Q: The target is a nuclear transport factor 2 family protein from a Xanthomonadales bacterium.

Target sequence: MWALLLTLLLVGCASTSPSSSGRSTGSTAAVVQGYEAAFNAHSPEQVGRWLHEELSWLAIDGDQVRVEARGRAAMLQWLHGYFAQLPDVRAQIETFHGDGRYVAVHECLSWRHEGQARQQCAHGTYEIDNGLIRRVWYWPVEG

Starting minibinder sequence: SEEEVKELEKKVDELLEELDEKEEELSPEQKRKVKESKNFNESLKKFPGGEDSKEEVNAVKKVSLQHIISTLEKILSQL

A model of the two together, with the target as the first chain:
């Protein structure tokens, strides 16, 4: 129960890819890839390198927009607790369409709870500002 | 632009109608992806943007709708 709520928030946060190619043809996608790798390393310090200081993480539920995280510092503090609670959590993020500022993603978090495999996915859109994630909108997938 | 978003919305509606007509040709996995795309499309229609500017809302909708279109066109190409 608790872990699922934390995972849901991180599904929205956990849209990173390694900065493997960095700035290939789809530079916004490369930022998300770098974030994913940092998340999967379970390193809040590495994750913070991909986050804008004024980060906003927004959960979308119908016509309601809820701010789930505001600011890089608050996000990193939360991640320290999250990785301690879910030491086997892994993000998988597929990027689809991006321009020079926005990129659409489909992302899933996987973990184990009491021996059971669990997964939660979301659609998301990331706004990238100067190579850093500035805002994220996410729509949890149900069903 | 707002016109661009409306064109993308129309394209999504057309693809969904075509996939509804071909429902019996879809695998269980393809049906799941179509359902997810329908739900996401409906959520995007309701998305008010909150404090974001109209330009920002349209930019978010544009990349999100292009994602849906890519997903649906890929499914159609596999039939």
């Amino acid at each position: 129960m608790w872990a699922l709520l934390l995972t849901l928030l991180l599904v929205g946060c956990a849209s990173t890819s390694p900065s493997s190619s960095g700035r290939s043809t789809g530079s916004t996608a490369a930022v998300v890839q770098g974030y994913e790798a940092a998340f999967n390393a379970h390193s809040p310090e590495q994750v913070g390198r991909w986050l804008h200081e004024e980060l906003s993480w927004l959960a979308i539920d119908g016509d309601q927009v809820r701010v789930e995280a505001r600011g890089r510092a608050a996000m990193l503090q939360w991640l320290h607790g999250y990785f301690a609670q879910l030491p086997d959590v892994r993000a998988q993020i597929e990027t689809f369409h991006g321009d020079g500022r926005y990129v659409a993603v489909h992302e899933c978090l996987s973990w184990r709870h009491e021996g059971q495999a669990r997964q939660q996915c979301a659609h998301g859109t990331y706004e990238i500002d100067n190579g850093l994630i500035r805002r994220v909108w996410y729509w949890p997938v149900e069903g | 632009s707002e016109e661009e978003v409306k064109e993308l919305e129309k394209k999504v509606d057309e693809l969904l109608e075509e996939l509804d007509e071909k429902e019996e040709e879809l695998s269980p996995e393809q049906k799941r992806k179509v359902k997810e795309s329908k739900n996401f499309n409906e959520s995007l229609k309701k998305f008010p943007g909150g404090e974001d500017s109209k330009e920002e809302v349209n930019a978010v909708k544009k990349v999100s709708l292009q994602h849906i279109i890519s997903t649906l066109e890929k499914i159609l190409s596999q039939l």

A: All structures and outcomes here are computed predictions, with no binding measured.

Q: What does L44Y/F47M do to the starting binder?

A: Predicted binding is reduced. In the binder's second helix, Tyr44 lies against target Trp139, as leucine does. In the following loop, Phe47 reaches target Ile60, Trp137 and Trp139, whereas Met47 keeps only Trp137. Losing the ring's broad hydrophobic coverage may matter, though either mutation could be responsible. The starting design remains the parent, the best so far, from which each variant is made.

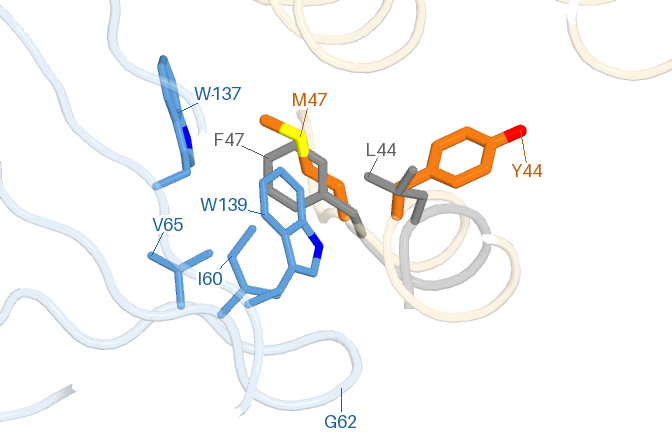
L44Y/F47M near target Ile60, Trp137 and Trp139, with old side chains gray, new ones orange and target residues blue. In every panel, a dashed line is a polar contact in that particular model; the text follows the consensus of the predictions, so the two can differ.

Q: What about F47L/S64V?

A: This pair greatly reduces predicted binding. Binder Leu47 keeps target Ile60 but loses both tryptophans. In the third helix, Val64 touches target Trp139 but lacks the hydroxyl through which Ser64 hydrogen-bonds to target Thr125. Both losses plausibly contribute.

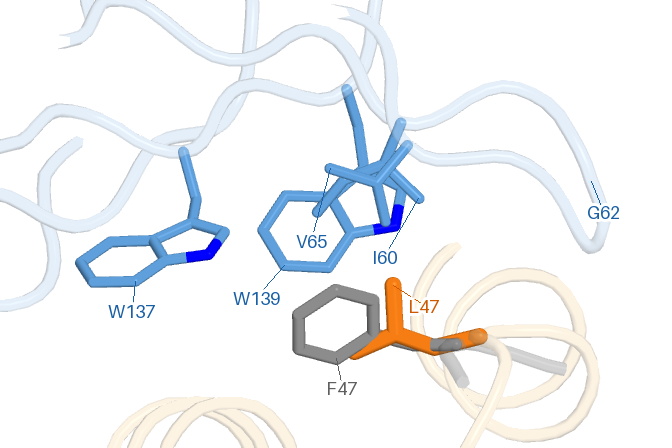
F47L with target Ile60, Val65, Trp137 and Trp139.

Q: And Q66R, in the third helix?

A: Predicted binding is essentially unchanged, so the parent stays. Binder Arg66 still rests against target His97 without the backbone hydrogen bond seen with glutamine, which suggests that this bond adds little.

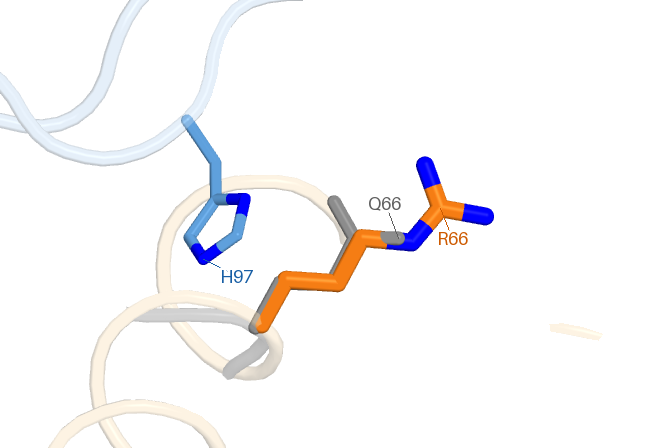
Q66R beside target His97.

Q: How does L44M fare?

A: It leaves predicted binding about the same and is not kept. Methionine, like leucine, is nonpolar and of moderate size, and it makes the same contact with target Trp139.

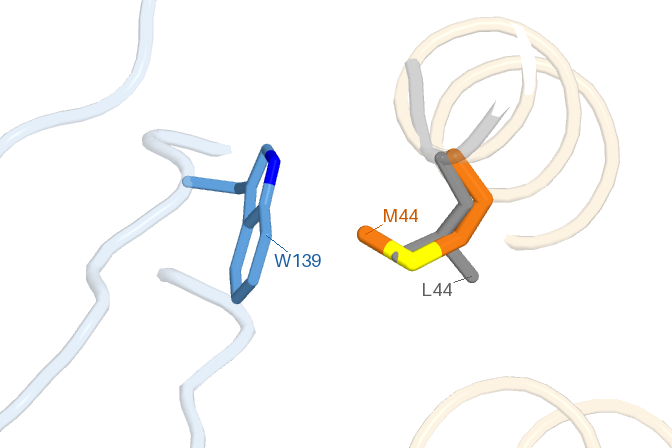
L44M beside target Trp139.

Q: What happens with F40H, in the second helix?

A: Predicted binding is improved, and this variant becomes the parent. Binder His40 sits against target His123 and Trp139, just as phenylalanine does, keeping a flat ring there while adding polarity. Elsewhere, binder Arg32 gains a salt bridge to target Glu94, binder Asn39 hydrogen-bonds to target Glu142, and binder Glu36 shifts from target Val141 to Glu142. The smaller ring may let the helix settle differently, but its own contacts do not explain the gain.

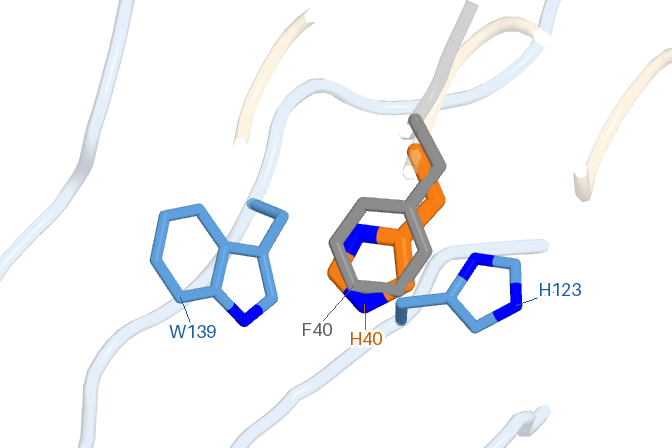
F40H with target His123 and Trp139.

Q: What does A59L/V63Q do in the third helix?

A: Predicted binding is sharply reduced. Binder Leu59 touches target Tyr102, as alanine does. Binder Val63 lies against target His97, Tyr102 and Ala104; glutamine gives up Ala104 and hydrogen-bonds to target Asp99 and the His97 backbone. Polar links from binder Arg32, Glu36 and Asn39 also disappear. The longer side chains may fit poorly against the target's sheet, despite the new bonds.

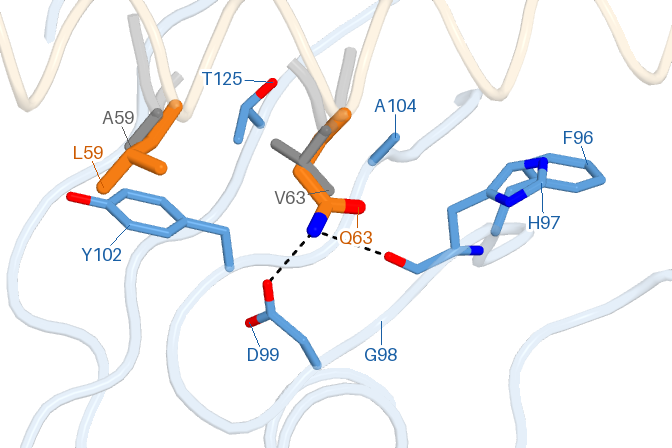
A59L/V63Q with target His97, Asp99, Tyr102 and Ala104.

Q: And L44Y on its own?

A: There is a large reduction in predicted binding. Tyrosine still meets target Trp139, but binder Arg32, Glu36 and Asn39 lose their respective links to target Glu94, His106 and Glu142. Since methionine is tolerated here, a reasonable inference is that the bulky, rigid ring displaces the helix.

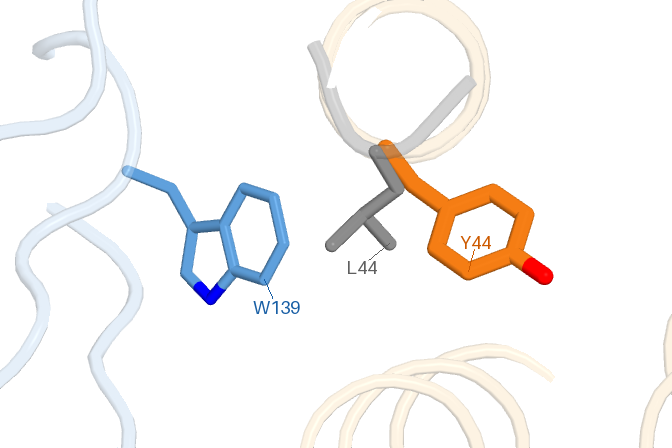
L44Y next to target Trp139.

Q: What comes of E56G, in the third helix?

A: Predicted binding holds roughly steady, and the parent keeps Glu56. Glycine gives up the salt bridge to target Arg135 and only grazes target Tyr102. That bridge seems to bring little net benefit, perhaps because the target's negative Glu127 is also nearby.

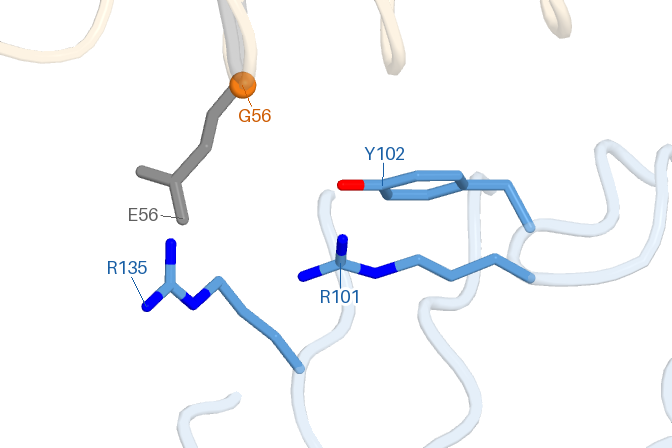
E56G with target Tyr102 and Arg135.

Q: How about K46Y/E56W?

A: The pair reduces predicted binding. Binder Tyr46, in the second helix, keeps lysine's contact with target Gly62 and adds target Asp63. Binder Trp56 trades the salt bridge to target Arg135 for contact with Trp137. Meanwhile, binder Pro48 loses target Val65, and binder Arg32 loses its salt bridge. The added rings may disturb the surrounding fit, though their effects cannot be separated.

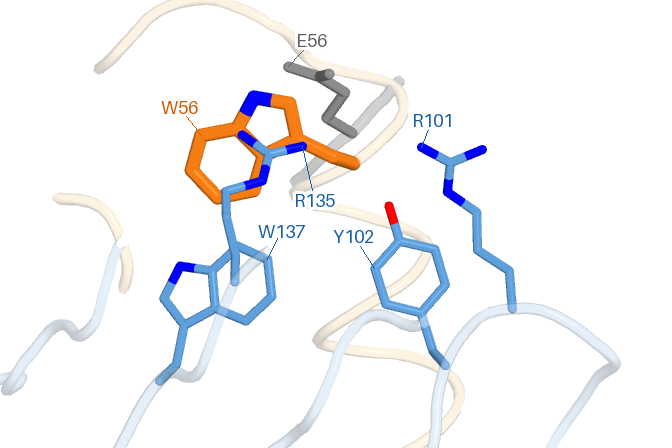
E56W with target Tyr102, Arg135 and Trp137.

Q: What is the effect of S43W, in the second helix?

A: Predicted binding is greatly reduced. Binder Ser43 touches target Pro140, and tryptophan extends that to target Gly62 and Trp139. However, the polar links from binder Arg32, Glu36 and Asn39 are lost, as with L44Y. A large ring probably gains its local contacts at the expense of the helix's overall seating.

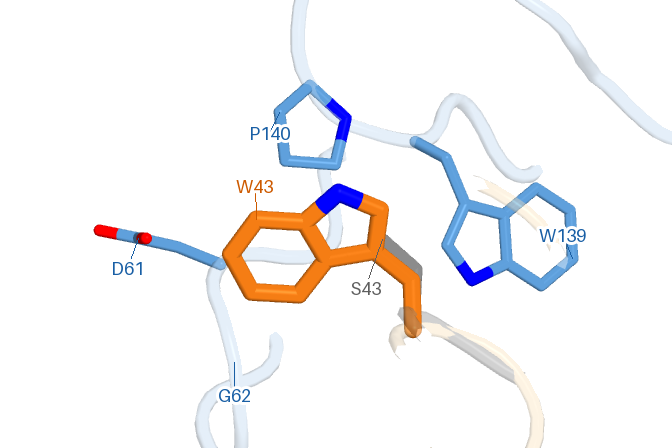
S43W with target Gly62, Trp139 and Pro140.

Q: And H40F/Q66K?

A: This variant shows reduced predicted binding. Binder Phe40 has the same target neighbours as histidine, His123 and Trp139, while Lys66 stays against target His97, now with a backbone hydrogen bond. The links that binder Arg32 and Asn39 gain with F40H vanish. That earlier single mutation points to the reversal as the likely cause, although Lys66 may contribute.

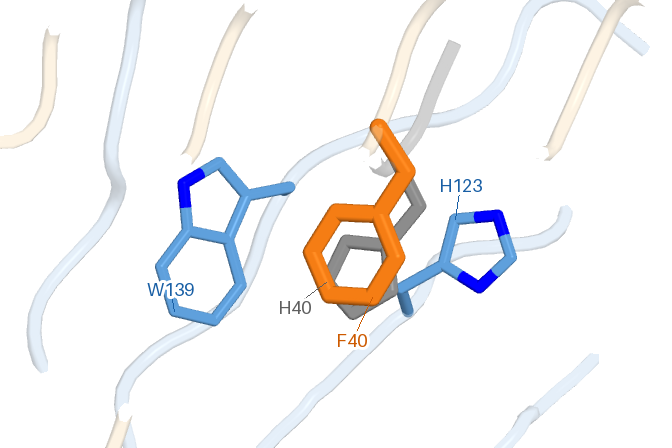
H40F with target His123 and Trp139.

Q: What does E36Q/E56R give?

A: It improves predicted binding, and both mutations join His40 in the parent. In the second helix, binder Glu36 hydrogen-bonds to target His106 but sits near the like charge of target Glu142; neutral Gln36 hydrogen-bonds to Glu142 instead. At binder position 56, arginine switches the salt bridge from target Arg135 to Glu127 and lies along target Trp137 and Arg135, despite the latter's positive charge.

Relieved repulsion and added packing could each help, and neither is isolated. The links from binder Arg32 and Asn39 disappear here too, so their loss alone need not reduce predicted binding.

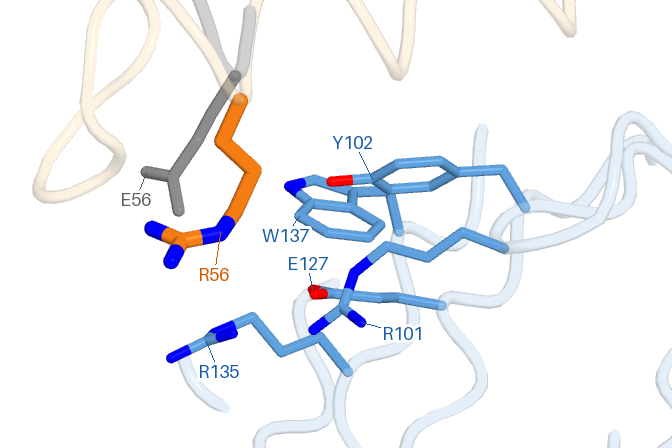
E56R with target Glu127, Arg135 and Trp137.

Q: How does P48Y/V63Y compare with that parent?

A: Predicted binding is reduced. In the binder's loop, Pro48 nestles against target Asp63 and Val65, whereas tyrosine merely brushes Asp63. Binder Tyr63 hydrogen-bonds to target Asp99 but loses valine's contact with Ala104, and binder His67 loses its hydrogen bond to target Thr95. The cost could come from removing proline's rigidity and packing, from crowding the sheet, or both.

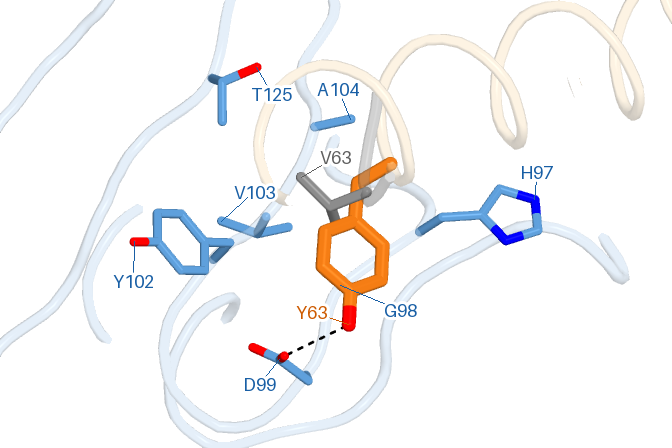
V63Y with target His97, Asp99, Tyr102 and Ala104.

Q: What about S43R/E51K?

A: No clear change in predicted binding results, and neither is kept. Binder Ser43 only skims target Trp139 and Pro140 in this parent; arginine lies against both, hydrogen-bonds to the Pro140 backbone and forms a salt bridge with target Glu142. In the binder's loop, Lys51 loses glutamate's faint contact with target Arg70. Losses elsewhere, including binder Gln36's bond to target Glu142, may offset the gains.

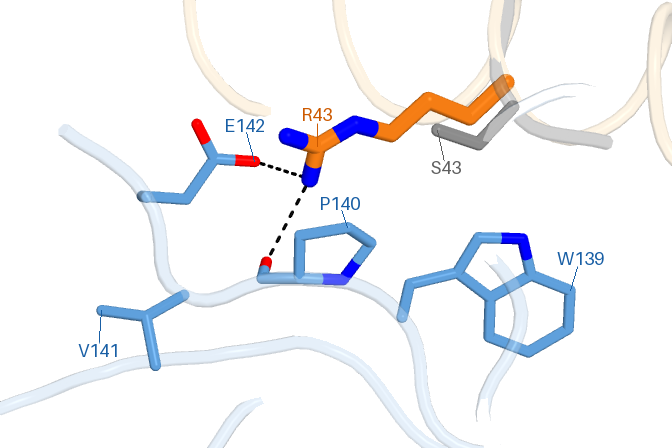
S43R with target Trp139, Pro140 and Glu142.

Q: And V60T, in the third helix?

A: It reduces predicted binding. Binder Val60 sits among target Tyr102, Thr125, Trp137 and Trp139, and threonine keeps all but Tyr102. The two side chains are similar in shape, so the likely problem is replacing a methyl with a hydroxyl in largely aromatic surroundings.

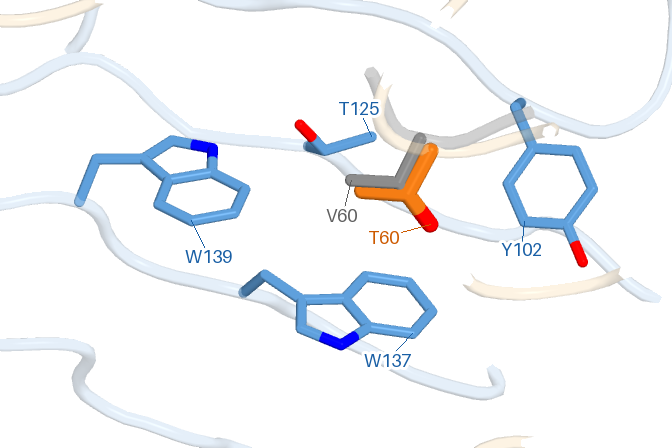
V60T among target Tyr102, Thr125, Trp137 and Trp139.

Q: What happens with V60L/V63T?

A: Predicted binding is about level with the parent, which stays. Binder Leu60 loses target Thr125 but remains a hydrophobic partner for the aromatic rings. Binder Thr63 keeps target His97 and Tyr102, exchanges Gly98 and Ala104 for Val103, and hydrogen-bonds to Asp99. Glutamine and tyrosine also make that bond, so threonine's compactness may be what sets it apart, though each comes with a second mutation.

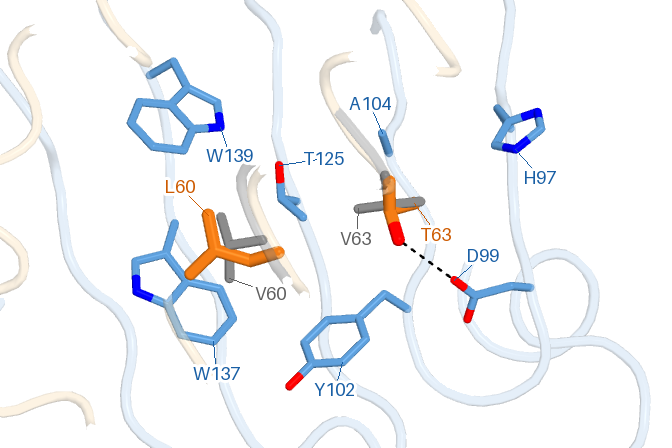
V60L/V63T with target His97, Asp99, Tyr102, Trp137 and Trp139.

Q: How does L44K/R56K turn out?

A: Predicted binding is reduced by a wide margin. Binder Lys44 still touches target Trp139. Binder Lys56 keeps the salt bridge to target Glu127 and the contact with Trp137, and leans on Tyr102 in place of Arg135, whose like charge remains close. Elsewhere, binder Asp52 loses target Trp137, and binder Val60 loses target Trp139. A charge in leucine's nonpolar spot may be costly, as may losing arginine's flat guanidinium group.

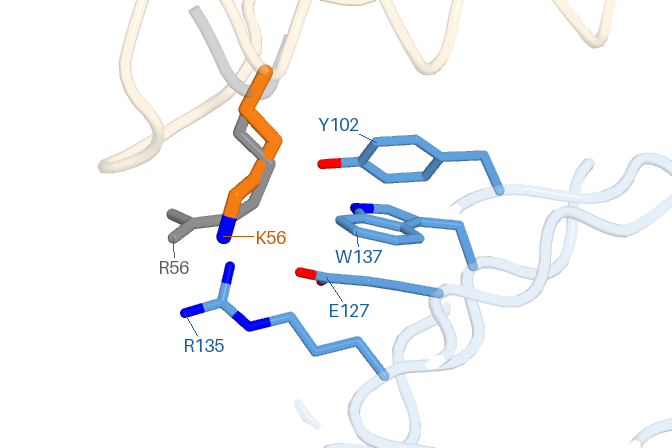
R56K with target Tyr102, Glu127, Arg135 and Trp137.

Q: What does A59S do?

A: It makes little difference to predicted binding and is not carried forward. Serine touches target Tyr102 as alanine does, suggesting room for a small hydroxyl.

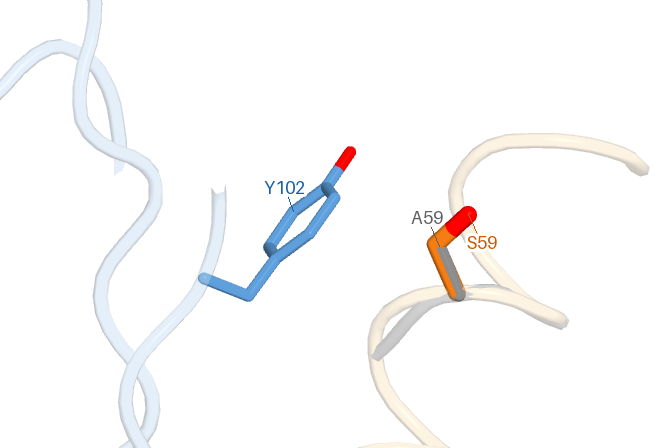
A59S beside target Tyr102.

Q: And Q36N?

A: Predicted binding is effectively unchanged, so binder Gln36 stays. The shorter asparagine still touches and hydrogen-bonds to target Glu142, so either neutral amide appears to serve.

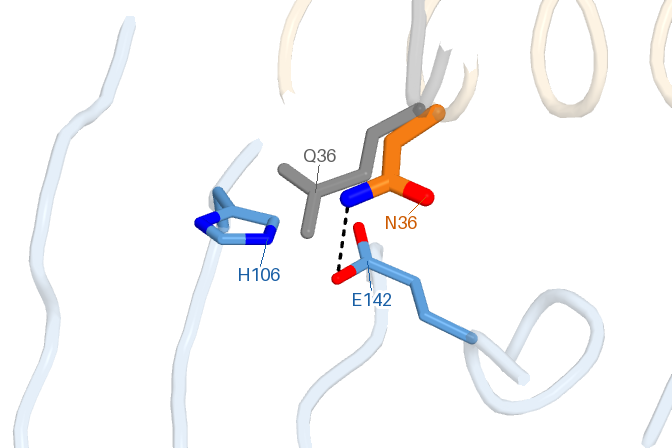
Q36N with target His106 and Glu142.

Q: Which design is best overall?

A: It is E36Q/F40H/E56R, whose predicted binding is greatly improved over the start, with a confidently modelled interface.

Its sequence is: SEEEVKELEKKVDELLEELDEKEEELSPEQKRKVKQSKNHNESLKKFPGGEDSKERVNAVKKVSLQHIISTLEKILSQL

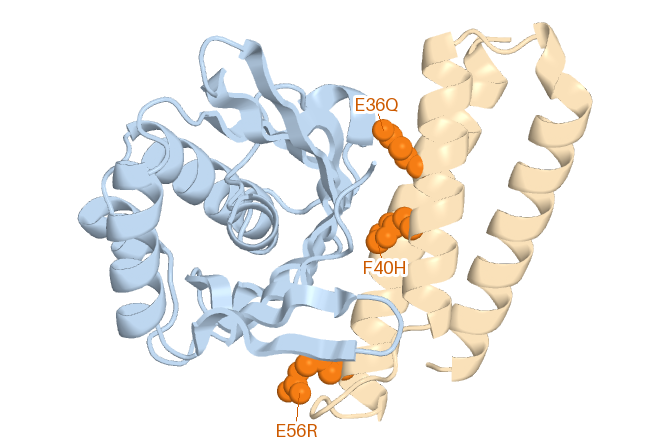
The whole final complex, with the target pale blue, the binder pale orange and the E36Q/F40H/E56R side chains as orange spheres.

Q: What does this target want from a binder?

A: The predictions favor hydrophobic coverage of target Tyr102, Trp137 and Trp139. On the binder, that means leucine or methionine at 44, phenylalanine at 47, and valine or possibly leucine at 60, with Pro48 against target Asp63 and Val65. Compact residues at binder positions 59 and 63 suit the target's sheet. Binder Ser64 hydrogen-bonds to target Thr125, and binder His67, which is never varied, covers the sheet around target Phe96 and His106.

Around that core, they favor binder His40 against target His123 and Trp139, and a neutral amide at 36 facing target Glu142 together with Arg56 facing target Glu127.

They disfavor tryptophan at binder position 43, tyrosine at 44 and threonine at 60. Paired mutations also argue, less directly, against lysine at 44, losing the ring at 47 and large residues at 63. Extra contacts or hydrogen bonds alone do not ensure improved predicted binding; the side chain also has to suit the space and polarity of its site.